The target is the flagellar biosynthesis regulatory protein FlaF, possibly a single domain of it. The binder covers a largely hydrophobic surface formed by L59, L63, L74, L78, I81, W84, V106, I109, I110 and L114 of the target. Charged residues ring this surface: E21, D62, D71, E73, K87, E88, R91, K94 and D105.

Target sequence: MYQFSYAEIMEDGVADAKDRERQALTRSIELLTLARQEEGYTRQAIEALFYTRRVWIRLIEDLKQPENQLDAELRANLISIAIWILKECDRIRKRQSTNFQGIIDVTTIIRDGLK

The starting design was a 94-residue helical minibinder. Its N-terminal loop (F7, L8, F11) and helix 1 (L16 to Y26) lay over the hydrophobic surface. Helix 3 (V54 to L64) and helix 4 (L77 to E88) reached the target helix that runs from A72 to R91.

Starting binder sequence: KKKSRSFLAHFIKEELPKLFKVMKKYLTTPKSKKNAKEAEKLLKKKKAKLGANVRLAVIFAAALMDDDDFEEDVEELIEIVEEIEEEEEEEEEE

This is the structural model for those sequences.
């Protein structure tokens, strides 16, 4: 019989949104890495691209909000970069690209830049 | 929900050069180079007032866009980033 520890529950409730965002980006990287290893257009690739697309659309929506506290130049840069990722995902889905690594590289840099 | 929960508020902007270096690495096909040149023409045609980094990021994103609706997609992106940047012109300091 297992139970969630009280400390784990409290840290999730106090663990900030930064941890959740890093986890979402890490999950995208993990899925894309597995899809890259399979090569070609697989069900695993479709799921990785779908998840990655959902993550980046949500981030774009956040970056567009007036309440976002990043300076305008950084928000504009990150939105453009996010769109780059979305377009690469679309190209892979359409079999016009196999550049899983490019998405992984960019996502990794953004994840590691969250402090 | 009335407020954005922007998690990228913690992003360290000094990491942007790494991003551009990686994105430039993948701007290698004739199609992507053609799209990048067309996006630069559109930025000039619209007289876009964007910082150098944002301009470059727009060009990288446009490089991967489809031929169908290319001009519309690029113009939409330019409009989005211009609206965000308009507030900064009034607050520039030397």
């Amino acid at each position: 019989m297992y139970q969630f520890s009280y400390a784990e529950i409290m840290e999730d409730g106090v663990a900030d949104a930064k941890d959740r965002e890093r986890q979402a980006l890490t999950r995208s990287i993990e899925l894309l890495t597995l899809a890259r290893q399979e090569e070609g257009y697989t069900r695993q690739a479709i799921e990785a691209l779908f998840y990655t697309r959902r993550v980046w659309i949500r981030l774009i929506e956040d970056l567009k909000q007036p309440e976002n506290q990043l300076d305008a130049e950084l928000r504009a840069n990150l939105i453009s970069i996010a769109i780059w990722i979305l377009k690469e995902c679309d190209r892979i889905r359409k079999r016009q690209s196999t550049n899983f690594q490019g998405i992984i590289d960019v996502t990794t840099i953004i994840r590691d830049g969250l402090k | 929900k009335k407020k954005s929960r922007s998690f990228l508020a913690h992003f360290i902007k000094e990491e942007l050069p790494k991003l551009f270096k990686v994105m430039k690495k993948y701007l290698t096909t004739p199609k992507s180079k053609k799209n990048a040149k067309e996006a630069e023409k559109l930025l000039k045609k619209k007289k876009a007032k964007l910082g150098a980094n944002v301009r470059l990021a727009v060009i990288f994103a446009a490089a991967l866009m489809d031929d169908d609706d290319f001009e519309e997609d690029v113009e939409e992106l330019i409009e989005i980033v211009e609206e965000i940047e308009e507030e900064e012109e009034e607050e520039e300091e030397e």

Structures and outcomes alike were computed, not measured: each outcome reflects how a structure prediction model rated the variant's interface. Every variant was compared with the incumbent, the best design so far.

## Variant 1: F11I, E87Q

F11, in the N-terminal loop, packed on target L74, L78, I110, G113 and L114. E87, on helix 4, had no steady contact. Together the edits were predicted to weaken binding, and the incumbent stayed. I11 kept only G113, while Q87 packed on P66 and hydrogen-bonded to R75 and the backbone of K64. The likely cost was the lost aromatic ring at position 11, since the contacts at 87 improved.

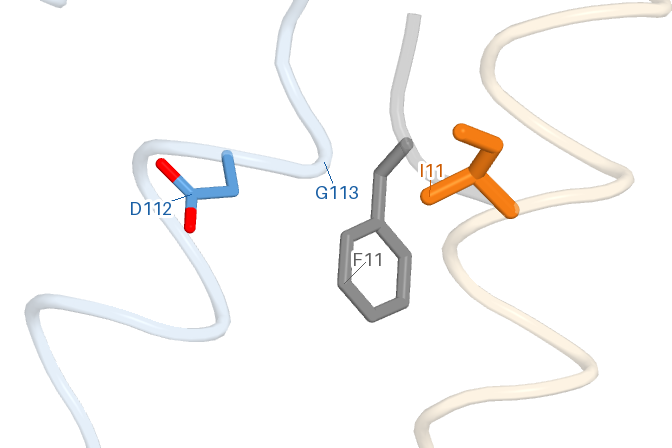
Close-up of F11I with target residues D112 and G113; the old side chain is gray, the new one orange and the target blue. In every panel, a dashed line is a polar contact in that particular model; some don't hold up in repeat predictions, and the text doesn't count them.

## Variant 2: S4T, V58A, D66L

S4, in the loop, hydrogen-bonded to target D62. V58, on helix 3, grazed S80, and D66, just after that helix, formed a salt bridge with K94. The variant scored far below the incumbent and was dropped. The model gave no reliable placement, so the new contacts are unknown. Leucine cannot form a salt bridge, which may have contributed, but the three edits were not separated.

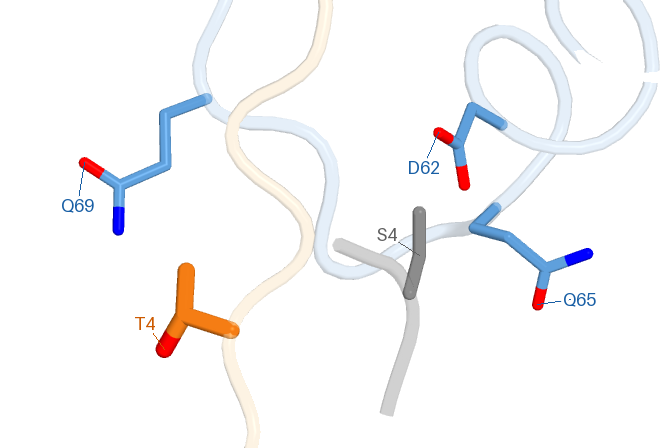
Close-up of S4T with target residues D62, Q65 and Q69.

## Variant 3: F7L, L16Y, L77V

F7, in the loop, packed on target E21; L16, on helix 1, on L74 and N77; and L77, on helix 4, on I83. This combination was predicted to destabilize the complex strongly, so the incumbent was kept. Yet all three new residues held the old contacts, and Y16 added a hydrogen bond to N77. Nearby, L8 lost its backbone hydrogen bond to E21, and H10 lost its contacts with K18 and K115. The edited positions' own contacts do not explain so large a drop.

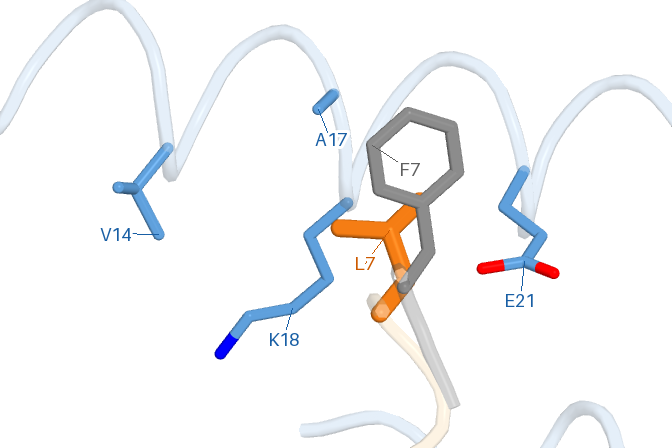
Close-up of F7L with target residues V14, A17, K18 and E21.

## Variant 4: E38K, V54A, M65L

E38, on helix 2, had no steady contact. V54, on helix 3, packed on target E73 and A76, and its backbone hydrogen-bonded to N77. M65, in the following loop, packed on K87. The predicted effect was strongly negative, and none of the edits was kept. No trustworthy pose emerged, so contacts cannot settle the cause. Alanine's smaller side chain may have left less to pack at position 54.

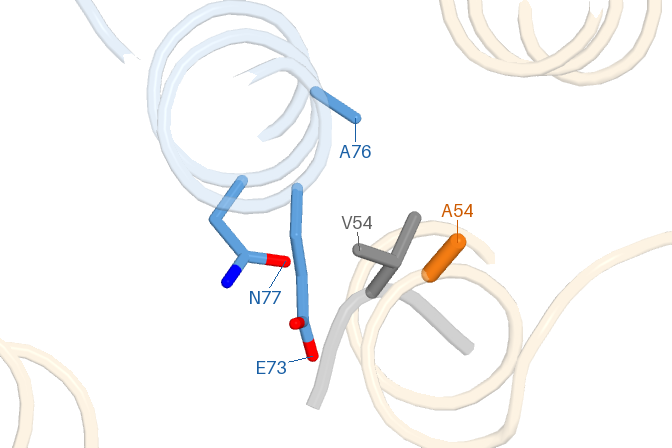
Close-up of V54A with target residues E73, A76 and N77.

## Variant 5: L8F, L19V, I84V

L8, in the loop, packed on target L59, L63, L78 and L114, with a backbone hydrogen bond to E21. L19, on helix 1, packed on I81, V106, I109 and I110, and I84, on helix 4, on A72 and R75. The variant was predicted to bind more tightly, and all three edits were carried forward. F8 now packed on L70, L78, I110 and L114, while V19 and V84 kept their predecessors' contacts. The broad aromatic ring at position 8 probably suited this greasy patch, though the edits were not tested apart.

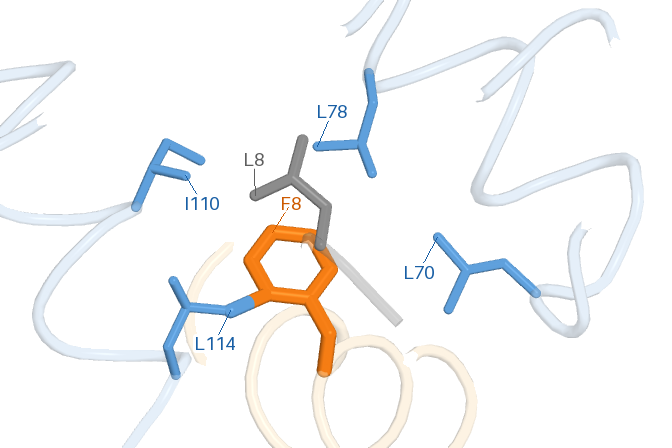
Close-up of L8F with target residues L70, L78, I110 and L114.

## Variant 6: F7L, L16A, L64E

In the new incumbent F7 had no steady contact. L16 packed on target L74 and N77, and L64, on helix 3, on W84, E88 and R91. These edits were predicted to be very harmful, and the incumbent stood. The pose was too uncertain to read. A plausible reason is that alanine removed hydrophobic bulk at 16 while glutamate put a negative charge near E88.

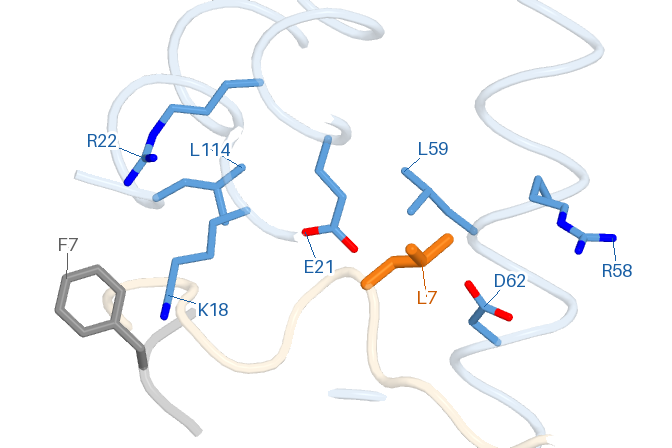
Close-up of F7L with target residues K18, E21, R22, R58, L59, D62 and L114.

## Variant 7: L16K, E87Q

L16 again packed on target L74 and N77, and E87 grazed K64 and P66. The pair scored far below the incumbent, which was retained. K16 only skimmed E73 and N77, whereas Q87 packed on P66 and hydrogen-bonded to R75. The contacts point to position 16, where a charged side chain replaced a hydrophobic one beside L74.

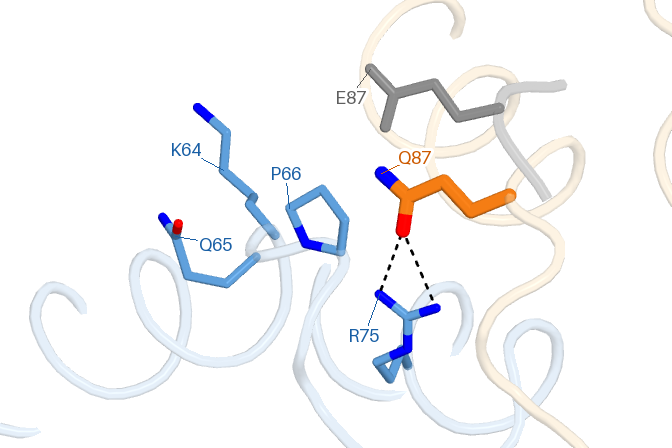
Close-up of E87Q with target residues K64, Q65, P66 and R75.

## Variant 8: V22F, E85L

V22, on helix 1, packed on target D105 and V106; E85, on helix 4, packed on A72 and A76. Binding was predicted to be much weaker, and neither edit was kept. F22 held both contacts and added G102, while L85 exchanged A76 for E73. Elsewhere V19 lost V106 and L64 lost R91. These modest shifts do not account for the size of the drop.

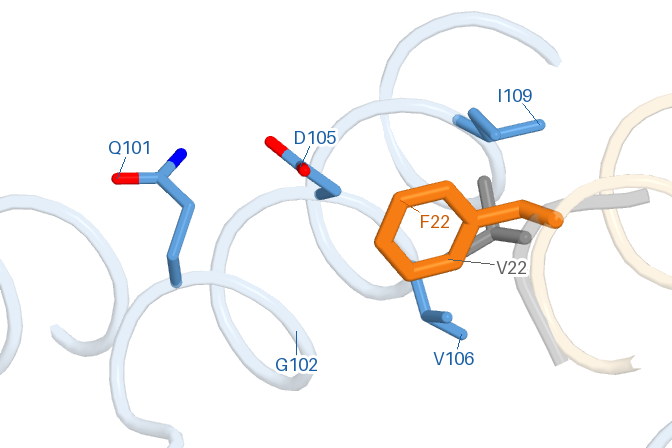
Close-up of V22F with target residues Q101, G102, D105, V106 and I109.

## Variant 9: K2R, L64M

K2, near the N-terminus, had no steady contact, and L64 packed on target W84, E88 and R91. The variant was predicted to bind more weakly, leaving the incumbent in place. R2 also touched nothing steadily, and M64 kept only W84. The lost packing at 64 is the likelier cause, because K2R preserved the charge at a position without contacts.

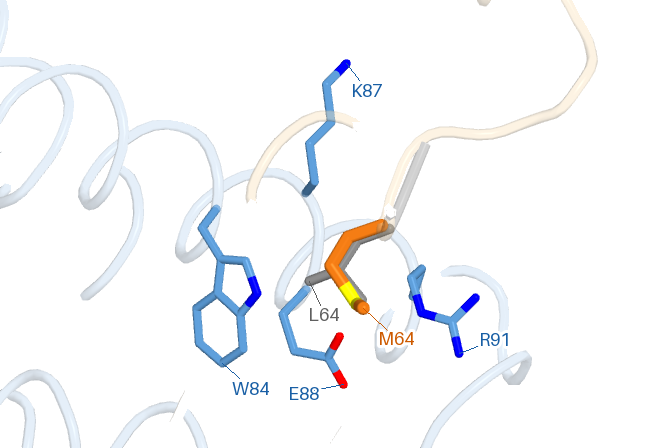
Close-up of L64M with target residues W84, K87, E88 and R91.

## Variant 10: E85Y, E87Q

E85 packed on target A72 and A76, and E87 grazed K64 and P66. The pair was predicted to stabilize the complex, and both edits were carried forward. Y85 packed on A72, E73 and A76. Q87 packed on P66, and its side chain hydrogen-bonded to R75 and the backbone of K64. A larger aromatic surface at 85 and a neutral, polar amide at 87 may both have helped, but their shares are unknown.

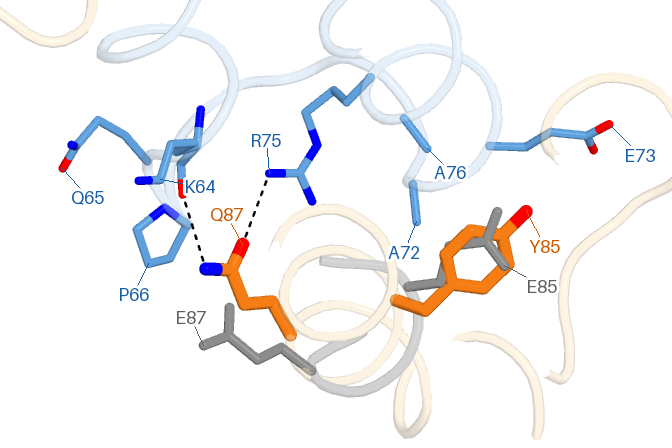
Close-up of E85Y and E87Q with target residues K64, Q65, P66, A72, E73, R75 and A76.

## Variant 11: K13V, E88A

K13, at the start of helix 1, packed on target L74. E88, on helix 4, packed on A72, and its side chain hydrogen-bonded to that residue's backbone. The edits were predicted to be harmless, leaving the score about level, and the incumbent stayed. V13 and A88 barely reached their old partners, and Q87 lost its hydrogen bond to K64. Either these contacts carried little weight or the two edits offset each other.

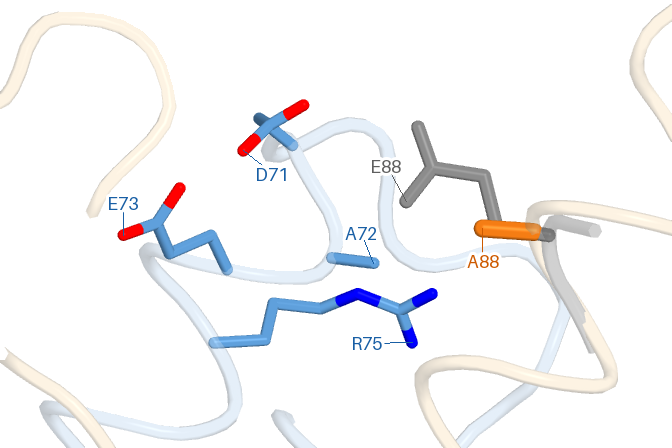
Close-up of E88A with target residues D71, A72, E73 and R75.

## Variant 12: V58I, E91A

V58 grazed target S80, and E91, near the end of helix 4, had no steady contact. The variant scored above the incumbent and replaced it, taking both edits forward. I58 still only grazed S80, and A91 touched nothing steadily. The contacts offer no explanation for the gain.

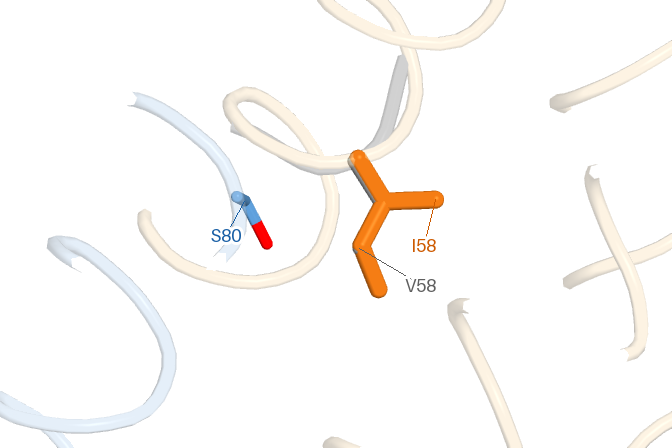
Close-up of V58I with target residue S80.

## Variant 13: L64I, L77P

L64 packed on target W84, K87, E88 and R91, and L77 on I83. The predicted effect was negative, and the incumbent held. I64 lost K87 but gained a backbone hydrogen bond to R91, while P77 still packed on I83. Elsewhere, L16 lost L74 and V19 lost I110. Proline fits poorly within a helix, so P77 may have disturbed the binder itself.

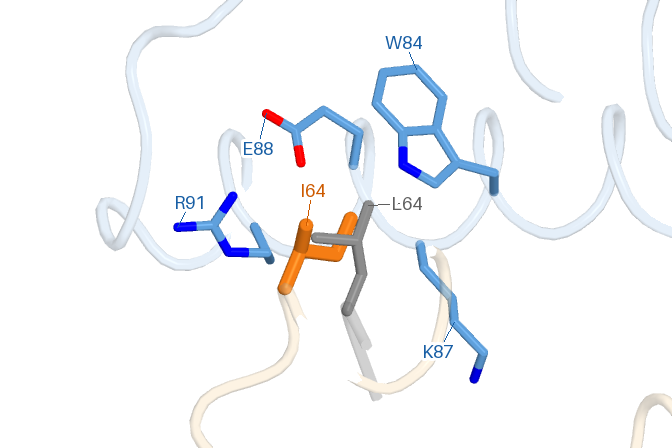
Close-up of L64I with target residues W84, K87, E88 and R91.

## Variant 14: F8Y, F11M, V84I

F8 packed on target L59, L63, L70, L78, I110 and L114, with backbone hydrogen bonds to E21 and D62. F11 packed on L74, L78, I110, G113 and L114, and V84 on A72 and R75. The score hardly moved, and the incumbent was kept. Y8 packed only on K18 and M11 merely grazed G113, while I84 kept its contacts and added I79. Such losses would suggest a penalty. A new salt bridge between K13 and target D71 may have compensated in part, but the level result remains unexplained.

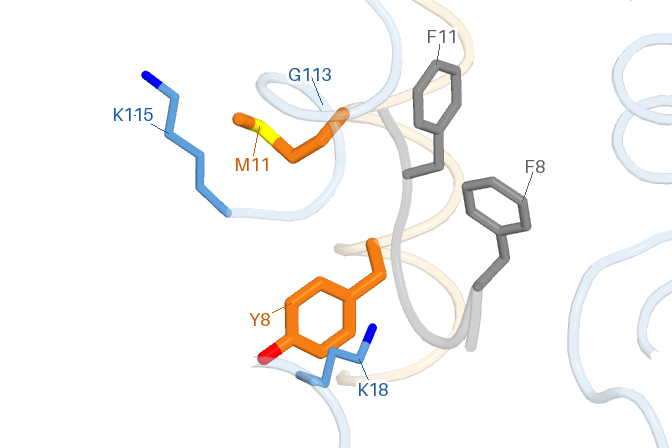
Close-up of F8Y and F11M with target residues K18, G113 and K115.

## Variant 15: F7Y, M65L, Q87M

F7 packed on target E21, R58, L59 and D62, with a backbone hydrogen bond to D62. M65 packed on K87. Q87 packed on P66 and hydrogen-bonded to R75 and the backbone of K64. Together the edits were predicted to weaken binding greatly, and they were discarded. Y7 kept only D62, L65 kept K87, and M87 just skimmed K64 and P66. Methionine lacks glutamine's amide, which probably explains the lost hydrogen bonds, though not necessarily the whole drop.

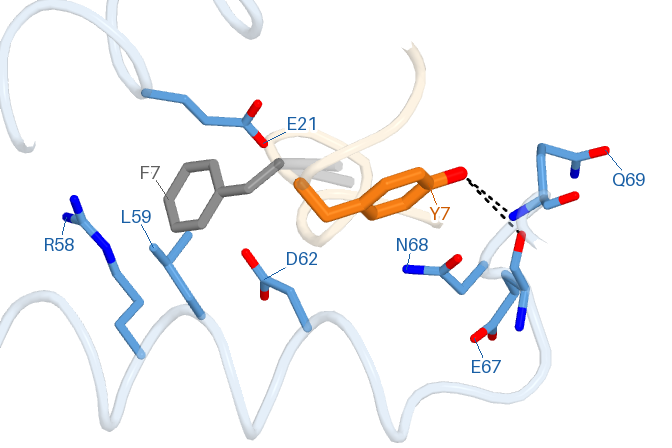
Close-up of F7Y with target residues E21, R58, L59, D62, E67, N68 and Q69.

## Variant 16: F8K, V22M, V54M

F8 sat on the hydrophobic patch described above, V22 packed on target D105 and V106, and V54 on E73 and A76, with a backbone hydrogen bond to N77. The variant was predicted to be severely destabilizing, so the incumbent remained. K8 barely met L70. M22 added I109, and M54 exchanged E73 for packing on N77 but lost the hydrogen bond. A charged lysine in place of a ring among leucines is the most plausible problem.

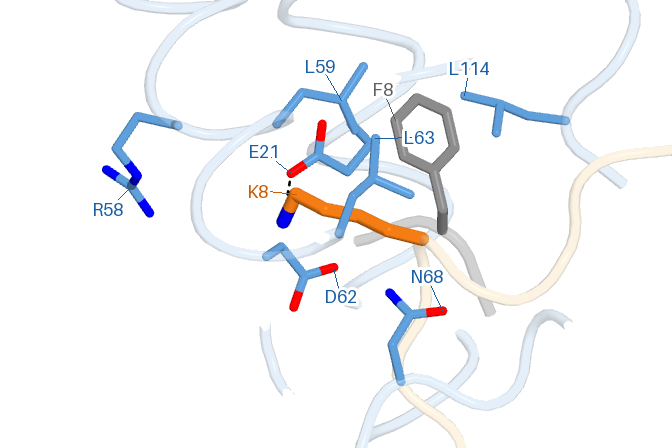
Close-up of F8K with target residues E21, R58, L59, D62, L63, N68 and L114.

## Variant 17: F11Y, Q87R

F11 packed on target L74, L78, I110, G113 and L114, and Q87 made its contacts with P66, R75 and K64. The pair scored below the incumbent and was not adopted. Y11 lost only L78, but R87 kept P66 alone and lost both hydrogen bonds. Arginine's positive charge probably sat poorly near target R75 and K64.

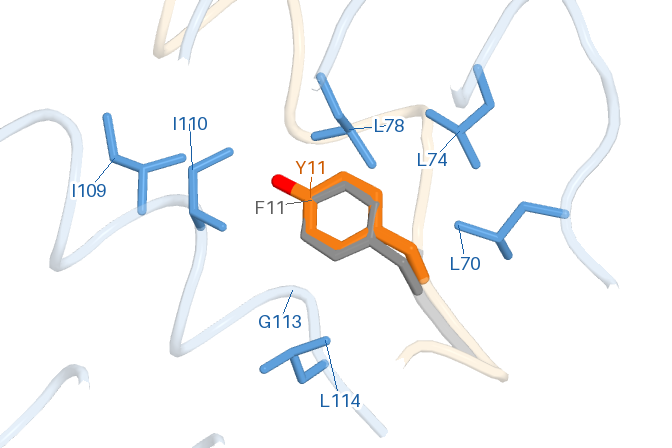
Close-up of F11Y with target residues L70, L74, L78, I109, I110, G113 and L114.

## Variant 18: K1N, L16I, S32Q

K1, at the N-terminus, and S32, on helix 2, had no steady contacts; L16 packed on target L74 and N77. Tighter binding was predicted, and all three edits entered the new incumbent. I16 kept both contacts and added L78, Q32 grazed R91, and N1 touched nothing steadily. The extra hydrophobic packing at 16 may have contributed, but no variant isolated it.

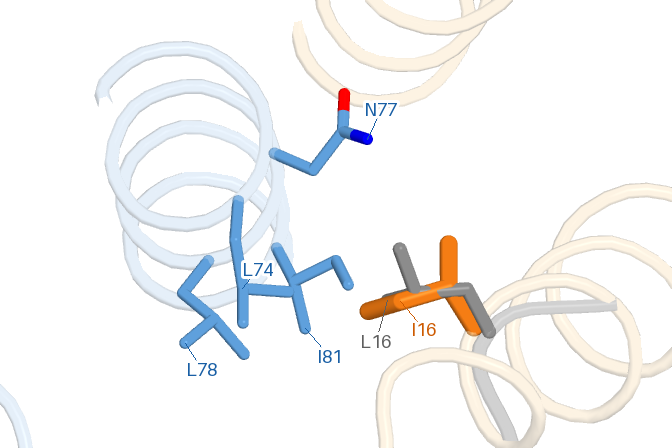
Close-up of L16I with target residues L74, N77, L78 and I81.

## Final design

The last variant was the best overall, scoring far above the starting design, with a confidently predicted interface. It combined K1N, L8F, L16I, L19V, S32Q, V58I, I84V, E85Y, E87Q and E91A.

Final binder sequence: NKKSRSFFAHFIKEEIPKVFKVMKKYLTTPKQKKNAKEAEKLLKKKKAKLGANVRLAIIFAAALMDDDDFEEDVEELIEIVEEVYEQEEEAEEE

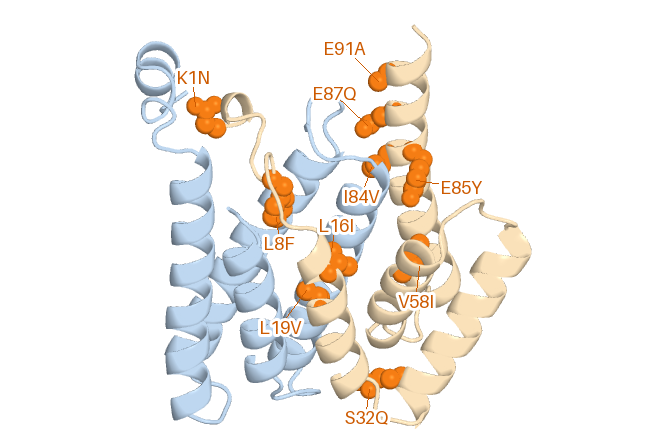
The whole final complex, with the target pale blue, the binder pale orange and the side chains that differ from the start shown as orange spheres.

## What this target wants from a binder

The predictions favor a hydrophobic core contact. In the loop, F7, F8 and F11 cover the surface around target L59, L63, L74, L78 and I110. Phenylalanine is the best-supported choice at 8, where lysine accompanied a large loss and tyrosine a level result. No replacement at 7 or 11 improved the score, though most were tested in company.

On helix 1, position 16 favors a branched or linear aliphatic side chain facing L74 and N77. Alanine, lysine and tyrosine there all appeared in much weaker variants. V19 and V22 suit the neighboring patch around V106. On helix 3, L64 packs against W84 and the aliphatic parts of its charged neighbors; glutamate, methionine and isoleucine all came with losses.

On helix 4, tyrosine at 85 and glutamine at 87 are favored together. Position 87 seems to want a neutral side chain able to hydrogen-bond with R75 and the backbone of K64, although glutamine did not rescue variants that were weakened elsewhere. By contrast, the contacts of K13 and E88 looked dispensable when both were changed at once.

The main things to avoid are charge within the hydrophobic patch, lost bulk at 16, and positive charge at 87. M65 and the D66 salt bridge with K94 are sensibly kept, but their edits were never tested alone. Some gains, such as V58I with E91A, have no visible cause at the interface, so contacts alone are an incomplete guide.